# Design review: a minibinder against an Actinomyces DUF86 protein

The starting design was a helical minibinder of 71 residues, modeled against a DUF86 domain-containing protein from Actinomyces. All structures and binding effects described here were computed, and none has been checked by experiment.

Target sequence: MTPTSRTPLELIDEALYHFEAAQAYAQRDITDPMTLDAISLRLAAGIEAFGALPPRLRDEAAQGEWHLLRGMRNRIAHGYLQVDPTIVSATVQRDVPALVATLRSLHQRLSSN

Starting design: MTYLERVLASPDAKEGFDAIGDIVDENGLSDDEITEEQFALFDKLFDGAKKGDIDPEESERIIAEFASYVN

Here is the predicted structure of the unmutated complex.
Amino acid sequence: MTPTSRTPLELIDEALYHFEAAQAYAQRDITDPMTLDAISLRLAAGIEAFGALPPRLRDEAAQGEWHLLRGMRNRIAHGYLQVDPTIVSATVQRDVPALVATLRSLHQRLSSN
Amino acid sequence: MTYLERVLASPDAKEGFDAIGDIVDENGLSDDEITEEQFALFDKLFDGAKKGDIDPEESERIIAEFASYVN
């Protein structure tokens, strides 16, 4: 058997790792282009792991807004969030904490069952 | 305003994102299969949301154009 997929708990751990790194980088000077690039990479990687969750878990954790999160990742891949530091800063400060909270809750539920 | 807040406050842009997301899911499209022209349509939806919202007819045109690239 080829180990070609990540488990839901592994995907949640991966998303949390990247989102929490984005939050840590956001404590630096967010107008610095290197800092923005690091945040953007972490956001995109976190959303990628999030999107690989089984659809039922993914949609629950996104509170029904998965298509918007995918759109955000797609804009990062094309550099559009990087040209607006205000959107990046607000996203890390308000959107990301909500994602982290739902992922931690889901992780706890899956781990205890 | 965050990325999500801007789109959630813009019902017609959100409808565009939701419909396009459904097309992506229904056709099993990976990020590698989404064209530059299709990515530009996401930009049009978000630009509309930044301005308060997008016309419902423009949202419908964007959805139809996105679907036309899936052949």

The binder's first helix laid Tyr3, Leu4, Val7 and Leu8 against a hydrophobic patch formed by target Leu68, Leu69 and Met72, while its N-terminal end hydrogen-bonded to target Thr91 and Asp95. The second helix crossed target Arg70. The following loop and third helix met target Arg73, Asn74, Arg75, His78 and Ile87, mainly through acidic and aromatic side chains.

Each step altered the parent sequence, meaning the best design up to that point, and was judged against it.

## The target helix from Arg70 to Asn74

Step 1 combined V24I and F42Q, and the variant ranked higher. Binder Ile24 rested against target Arg70 as valine had, while Gln42 hydrogen-bonded to target Asn74, which phenylalanine had only grazed. Binder Asp47 also gained a salt bridge to target Arg75. An amide plausibly suited the polar Asn74, although neither substitution was tested alone. Both were carried forward.

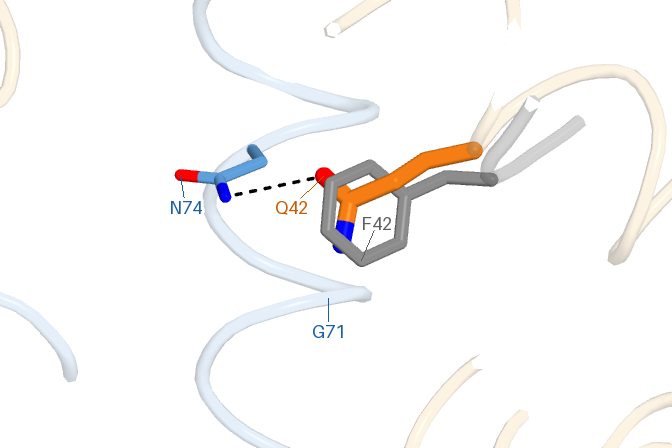
F42Q beside target Gly71 and Asn74, with the old side chain in gray, the new one in orange and target residues in blue. In every panel, a dashed line is a polar contact in that particular model; only those that persist from model to model count as bonds in the text.

Step 2, Y3T, ranked far lower. Binder Tyr3 had lain against target Gly71 and Met72 and hydrogen-bonded to the Met72 backbone. The variant could not be placed reliably, perhaps because threonine was too short to fill that space or deliver its hydroxyl to the same spot.

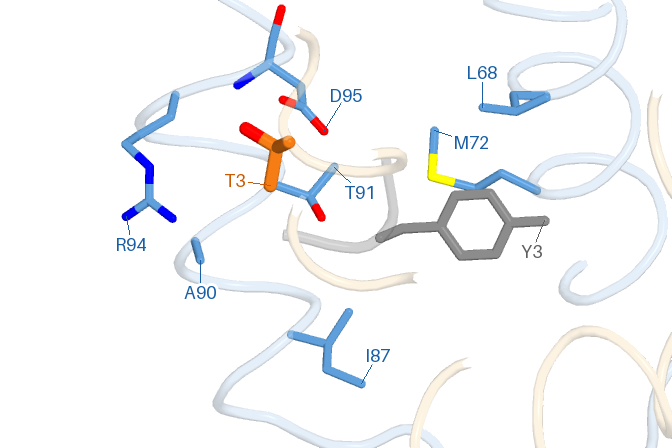
Y3T, overlaid on the parent's pose, near target Leu68, Met72 and Thr91.

With G21T and Q42H, step 3 was expected to give a much weaker binder. In the parent sequence, the Gly21 backbone had hydrogen-bonded to target Arg70, and Gln42 to target Asn74. No dependable complex emerged. Threonine may have crowded a close approach that glycine allowed, but histidine could also have been responsible.

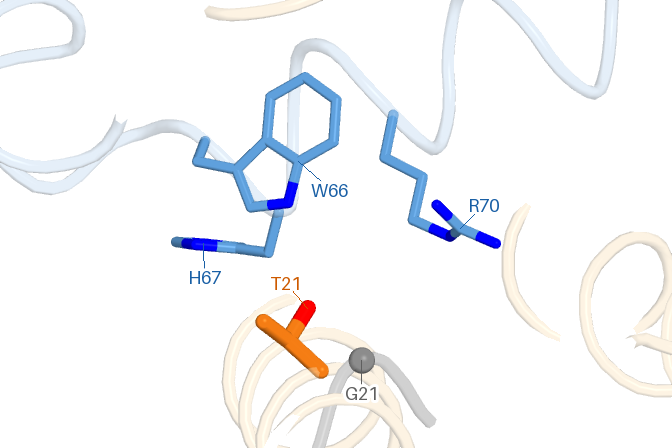
G21T beside target Trp66, His67 and Arg70.

## The target surface from Ile87 to Asp95

Step 4, T2S, was expected to give a much stronger binder. Binder Ser2 kept threonine's hydrogen bond to target Asp95 and its contact with Ala90 and Thr91, but no longer pressed against Arg94 or Asp95. The backbone of binder Leu4 regained a hydrogen bond to Asp95 that had disappeared in step 1. Removing a methyl group probably let the start of the helix settle against that carboxylate. Ser2 was retained.

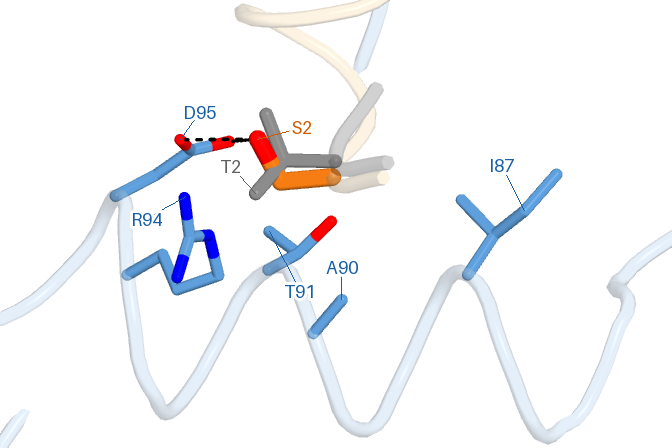
T2S among target Ala90, Thr91, Arg94 and Asp95.

R6I, in step 5, ranked higher and joined the parent sequence. Both side chains touched target Ile87, and a branched hydrocarbon was plausibly a better partner for it than a flexible, charged arginine. The gain came despite the loss of a hydrogen bond between binder Glu36 and target His78.

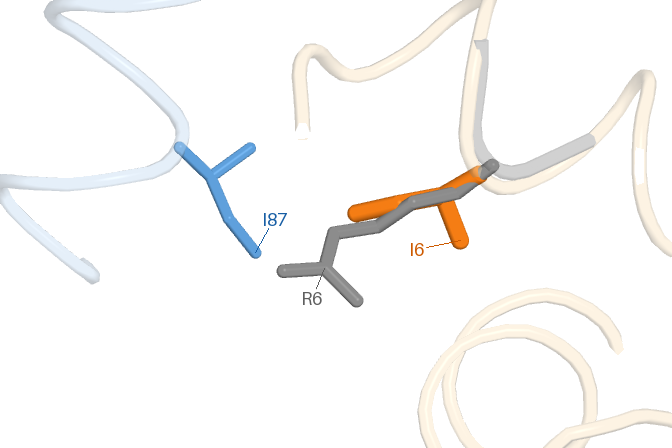
R6I next to target Ile87.

## The central helix and its flanks

Step 6 paired D25W with Q42Y and ranked lower. Binder Asp25 had formed a salt bridge with target Arg70, whereas tryptophan found no lasting partner. Tyr42 kept the hydrogen bond to target Asn74 and added packing against Gly71, Asn74 and Arg75, but binder Asp47 lost its bridge to Arg75. The lost charge pairing may have outweighed the added surface.

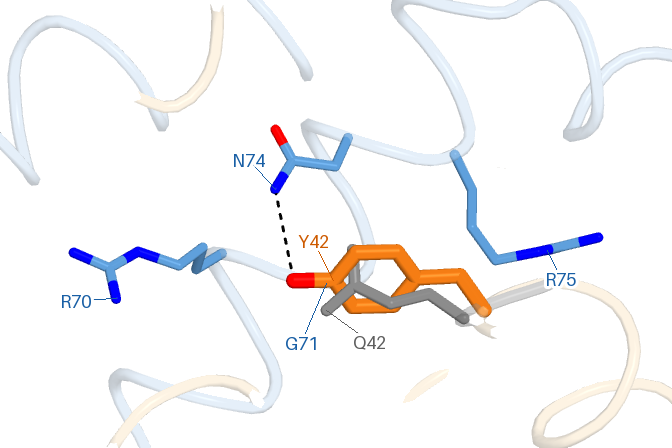
Q42Y beside target Gly71, Asn74 and Arg75.

Y3F and F39N came together in step 7, which ranked far lower and yielded no trustworthy binding geometry. Phenylalanine lacked the hydroxyl that binder Tyr3 had offered to the backbone of target Gly71 and Met72. Asparagine replaced a ring that had rested on target Asn74 and His78. Either loss could have mattered.

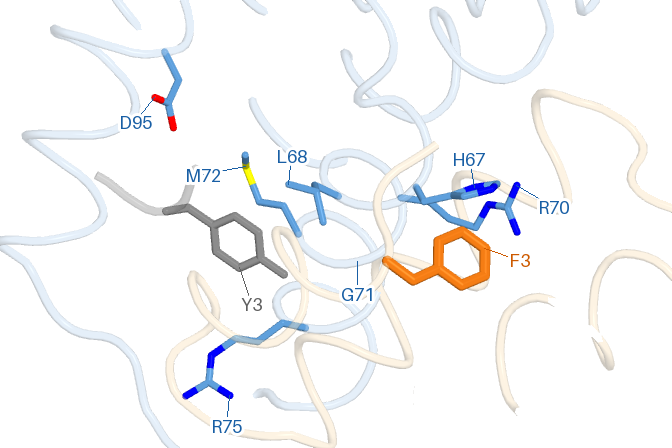
Y3F, overlaid on the parent's pose, near target Gly71 and Met72.

Step 8 introduced L4E and D31H, and a weaker binder was expected. Binder Glu4 kept the backbone hydrogen bond to target Asp95, but gave up leucine's packing with Leu68 and Leu69 and put a negative charge beside Asp95. Binder His31 touched target Arg73 without the aspartate's salt bridge to it or hydrogen bond to His78. Both changes looked unfavorable, and their shares could not be separated.

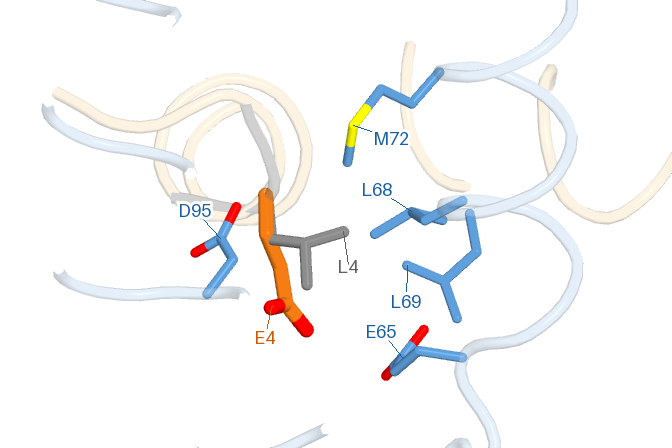
L4E among target Leu68, Leu69, Met72 and Asp95.

I24E alone, in step 9, ranked far lower. Binder Ile24 had leaned on target Arg70, and although glutamate might seem a natural partner for arginine, the variant found no convincing placement. This position seemed to need nonpolar contact, with binder Asp25 already supplying the countercharge.

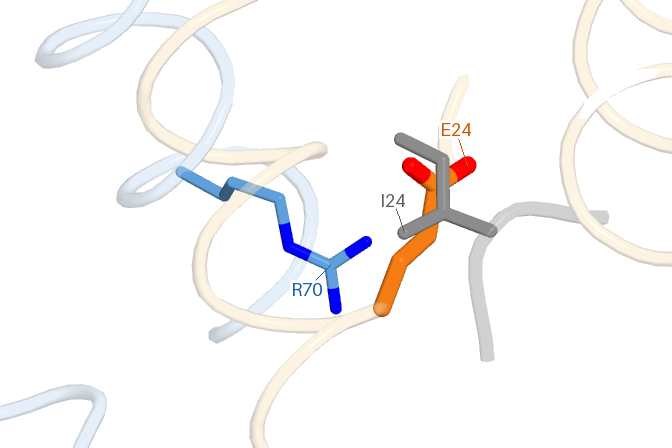
I24E, overlaid on the parent's pose, beside target Arg70.

## The Leu68 patch and the rims at Arg94 and His78

Step 10, E5Y with E36K, was expected to produce a much weaker binder. Binder Glu5 had formed a salt bridge with target Arg94, while Glu36 had only brushed His78. The new complex was too uncertain to interpret, but removing acids and adding a lysine probably suited this arginine-rich site poorly.

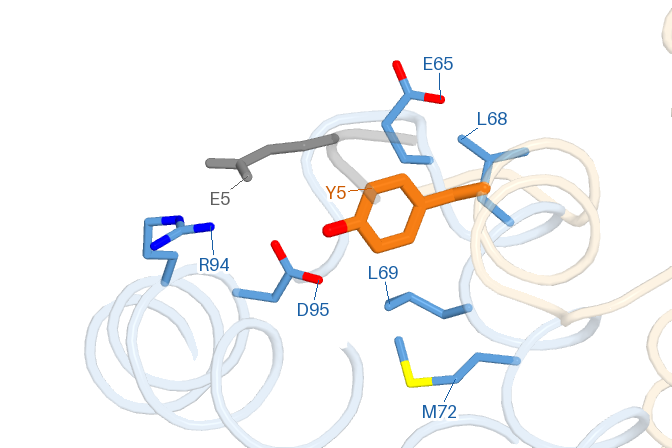
E5Y, overlaid on the parent's pose, near target Arg94 and Asp95.

In step 11, L8K and F39N ranked far below the parent sequence, leaving the binding mode unresolved. Lysine brought a charge to where binder Leu8 had covered target Leu68, and asparagine again removed the ring lying against target Asn74 and His78. Because F39N was shared with step 7, it could have accounted for both results.

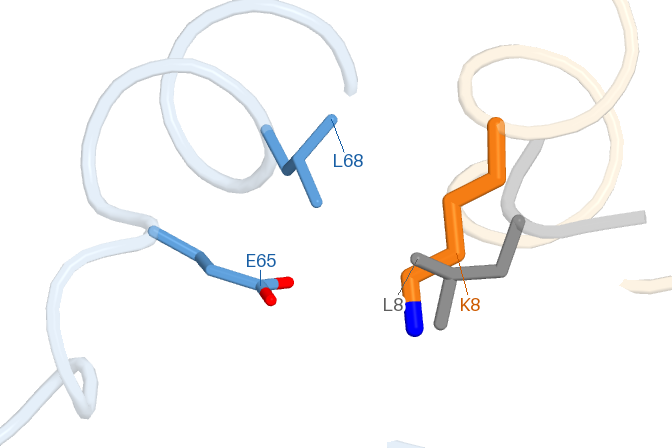
L8K beside target Glu65 and Leu68.

Step 12 made only E36V and ranked far lower, with no reliable docked arrangement. Binder Glu36 had made just glancing contact with target His78, so the contacts did not explain a drop this large. Lost negative charge or valine's poor fit in helices may have contributed.

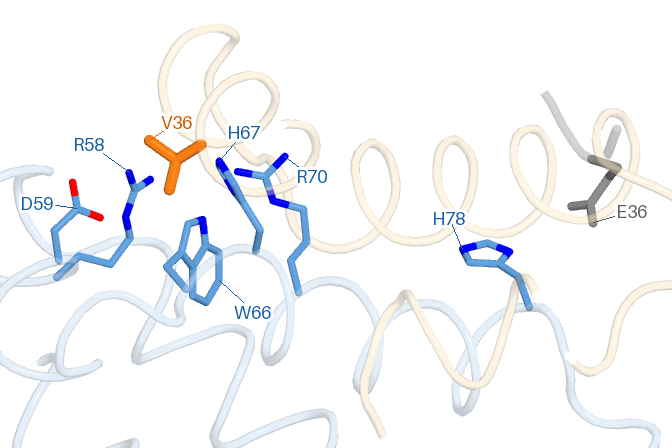
E36V, overlaid on the parent's pose, with target residues including Arg70 and His78.

Y3N and K14W, in step 13, were expected to make a much weaker binder. Binder Tyr3 had reached the backbone of target Gly71 and Met72, and Lys14 had paired with Glu65 while touching Leu68. The variant's position remained uncertain. The result matched the other replacements of Tyr3, though the bulky tryptophan could have added to it.

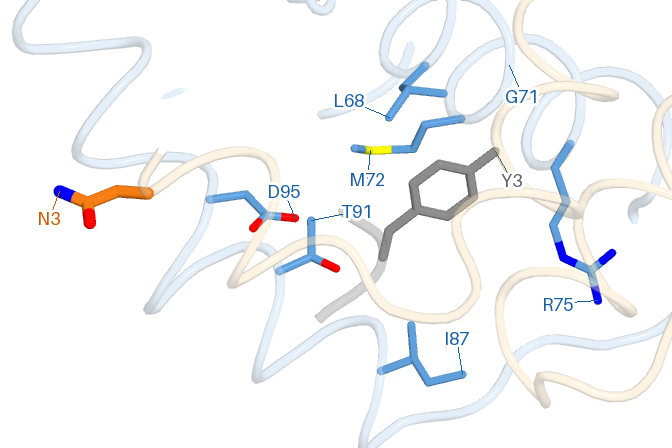
Y3N, overlaid on the parent's pose, near target Leu68, Gly71 and Met72.

## The binder's third helix and the preceding loop

Step 14, F46L, ranked far lower. The ring of binder Phe46 had spanned target Arg75 and Ile87, and the leucine variant had no well-defined position on the target. Hydrophobicity alone was apparently insufficient where a broad aromatic face could serve both an arginine and an aliphatic neighbor.

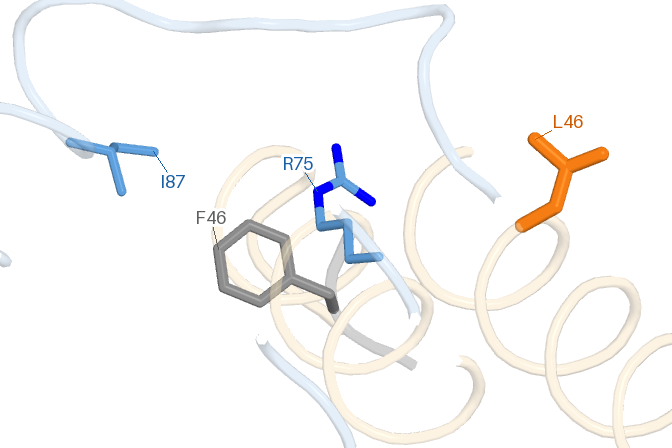
F46L, overlaid on the parent's pose, beside target Arg75 and Ile87.

Step 15 combined I34L and F39L, and a stronger binder was expected. Binder Leu39 preserved the packing against target Asn74 and His78, while Leu34 just reached Asn74, where isoleucine had made no consistent contact. Binder Asp31 switched its salt bridge from target Arg73 to Arg70 and gained a hydrogen bond to Asn74. Target Glu65 lost both its bridge to binder Lys14 and its unfavorable proximity to binder Asp18. A better-seated loop may explain the gain, which could not be assigned to either substitution. Both entered the parent sequence.

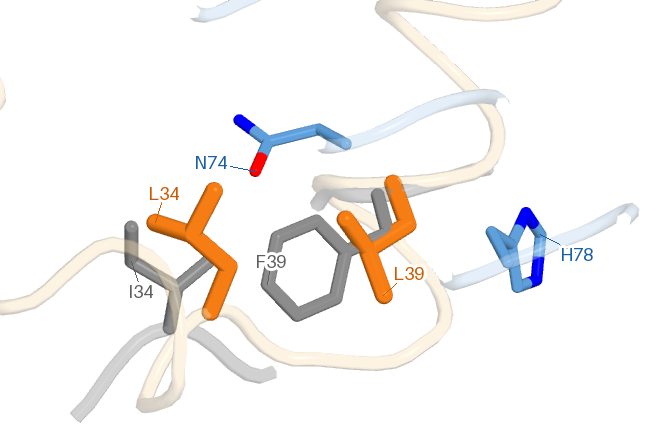
F39L and I34L near target Asn74 and His78.

## The interface edges at Asp95, Leu68 and His78

S2L with E5A, in step 16, ranked far lower. Binder Leu2 touched target Ala90 and Arg94 but could not make serine's hydrogen bond to Asp95, and Ala5 gave up the salt bridge to Arg94. Binder Tyr3 also lost its hydrogen bonds to target Gly71 and Thr91, as did Leu4 to Asp95, suggesting that the whole N-terminal anchor had loosened.

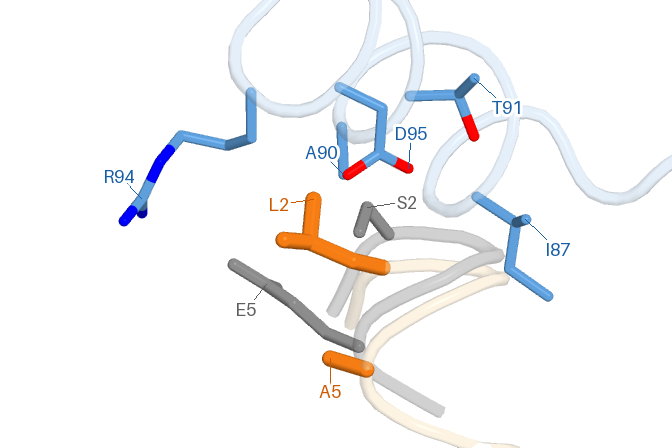
S2L and E5A near target Ala90, Thr91, Arg94 and Asp95.

Step 17, K14E, ranked about level with the parent sequence and was not adopted. Either side chain rested against target Leu68. With the salt bridge to target Glu65 already absent, charge here seemed to matter little.

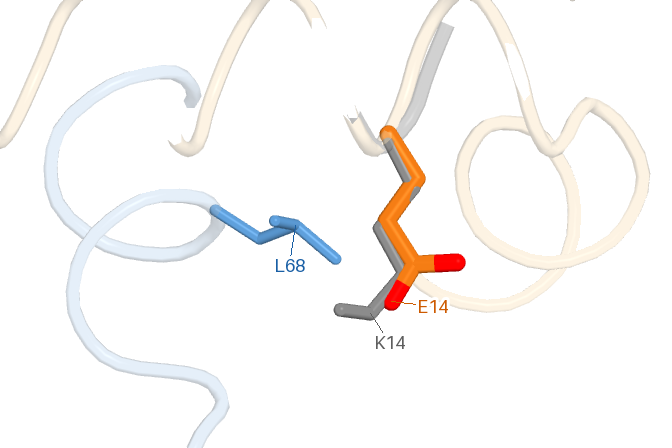
K14E next to target Leu68.

With L39N, step 18 was expected to give a much weaker binder. Binder Asn39 still touched target His78 but no longer Asn74. Binder Asp31 lost its hydrogen bond to Asn74, and Glu36 lost its hold on His78. Since leucine and asparagine are similar in size, nonpolar character was probably what supported these neighboring contacts, consistent with steps 7 and 11.

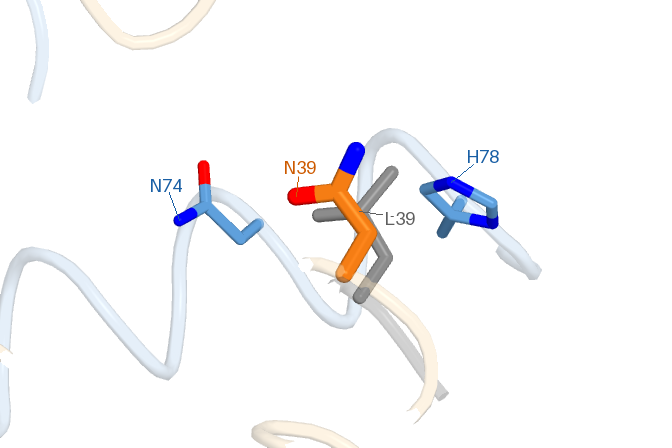
L39N beside target Asn74 and His78.

## The complete interface

The best design was the one from step 15, carrying T2S, R6I, V24I, I34L, F39L and F42Q. It ranked far higher than the starting design, and its interface was predicted with confidence.

Final design: MSYLEIVLASPDAKEGFDAIGDIIDENGLSDDELTEEQLALQDKLFDGAKKGDIDPEESERIIAEFASYVN

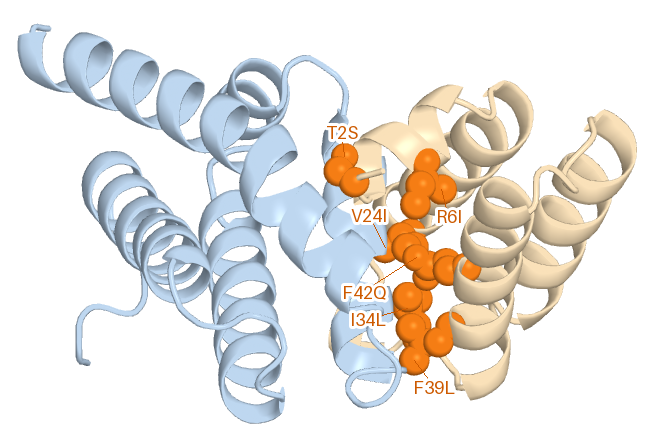
The final complex, with the target in pale blue, the binder in pale orange and side chains that differ from the start as orange spheres.

## What the target wants from a binder

At the binder's N-terminus, the predictions favored a small hydroxyl side chain, Ser2, against target Asp95, and Tyr3 reaching the backbone of target Gly71 and Met72. Single substitutions supported both choices, as well as nonpolar Ile6 against target Ile87. Hydrophobic Leu4 and Leu8 on the target's Leu68 patch, and acidic Glu5 opposite Arg94, were supported only by paired changes.

Farther along the binder, the models preferred an aliphatic residue at position 24 against target Arg70, a nonpolar one at 39 against Asn74 and His78, and an aromatic ring at 46 across Arg75 and Ile87. They also favored keeping binder Glu36. Binder Gly21, Asp25, Asp31 and Gln42 belonged to the best arrangement without being individually tested, while position 14 accepted either charge.

The changes to avoid, by these predictions, were shrinking binder Tyr3 or Phe46, placing polar groups at nonpolar contacts, and stripping acids from around the target's arginines. Even on this positively charged surface, an acid was disfavored where it displaced hydrophobic packing.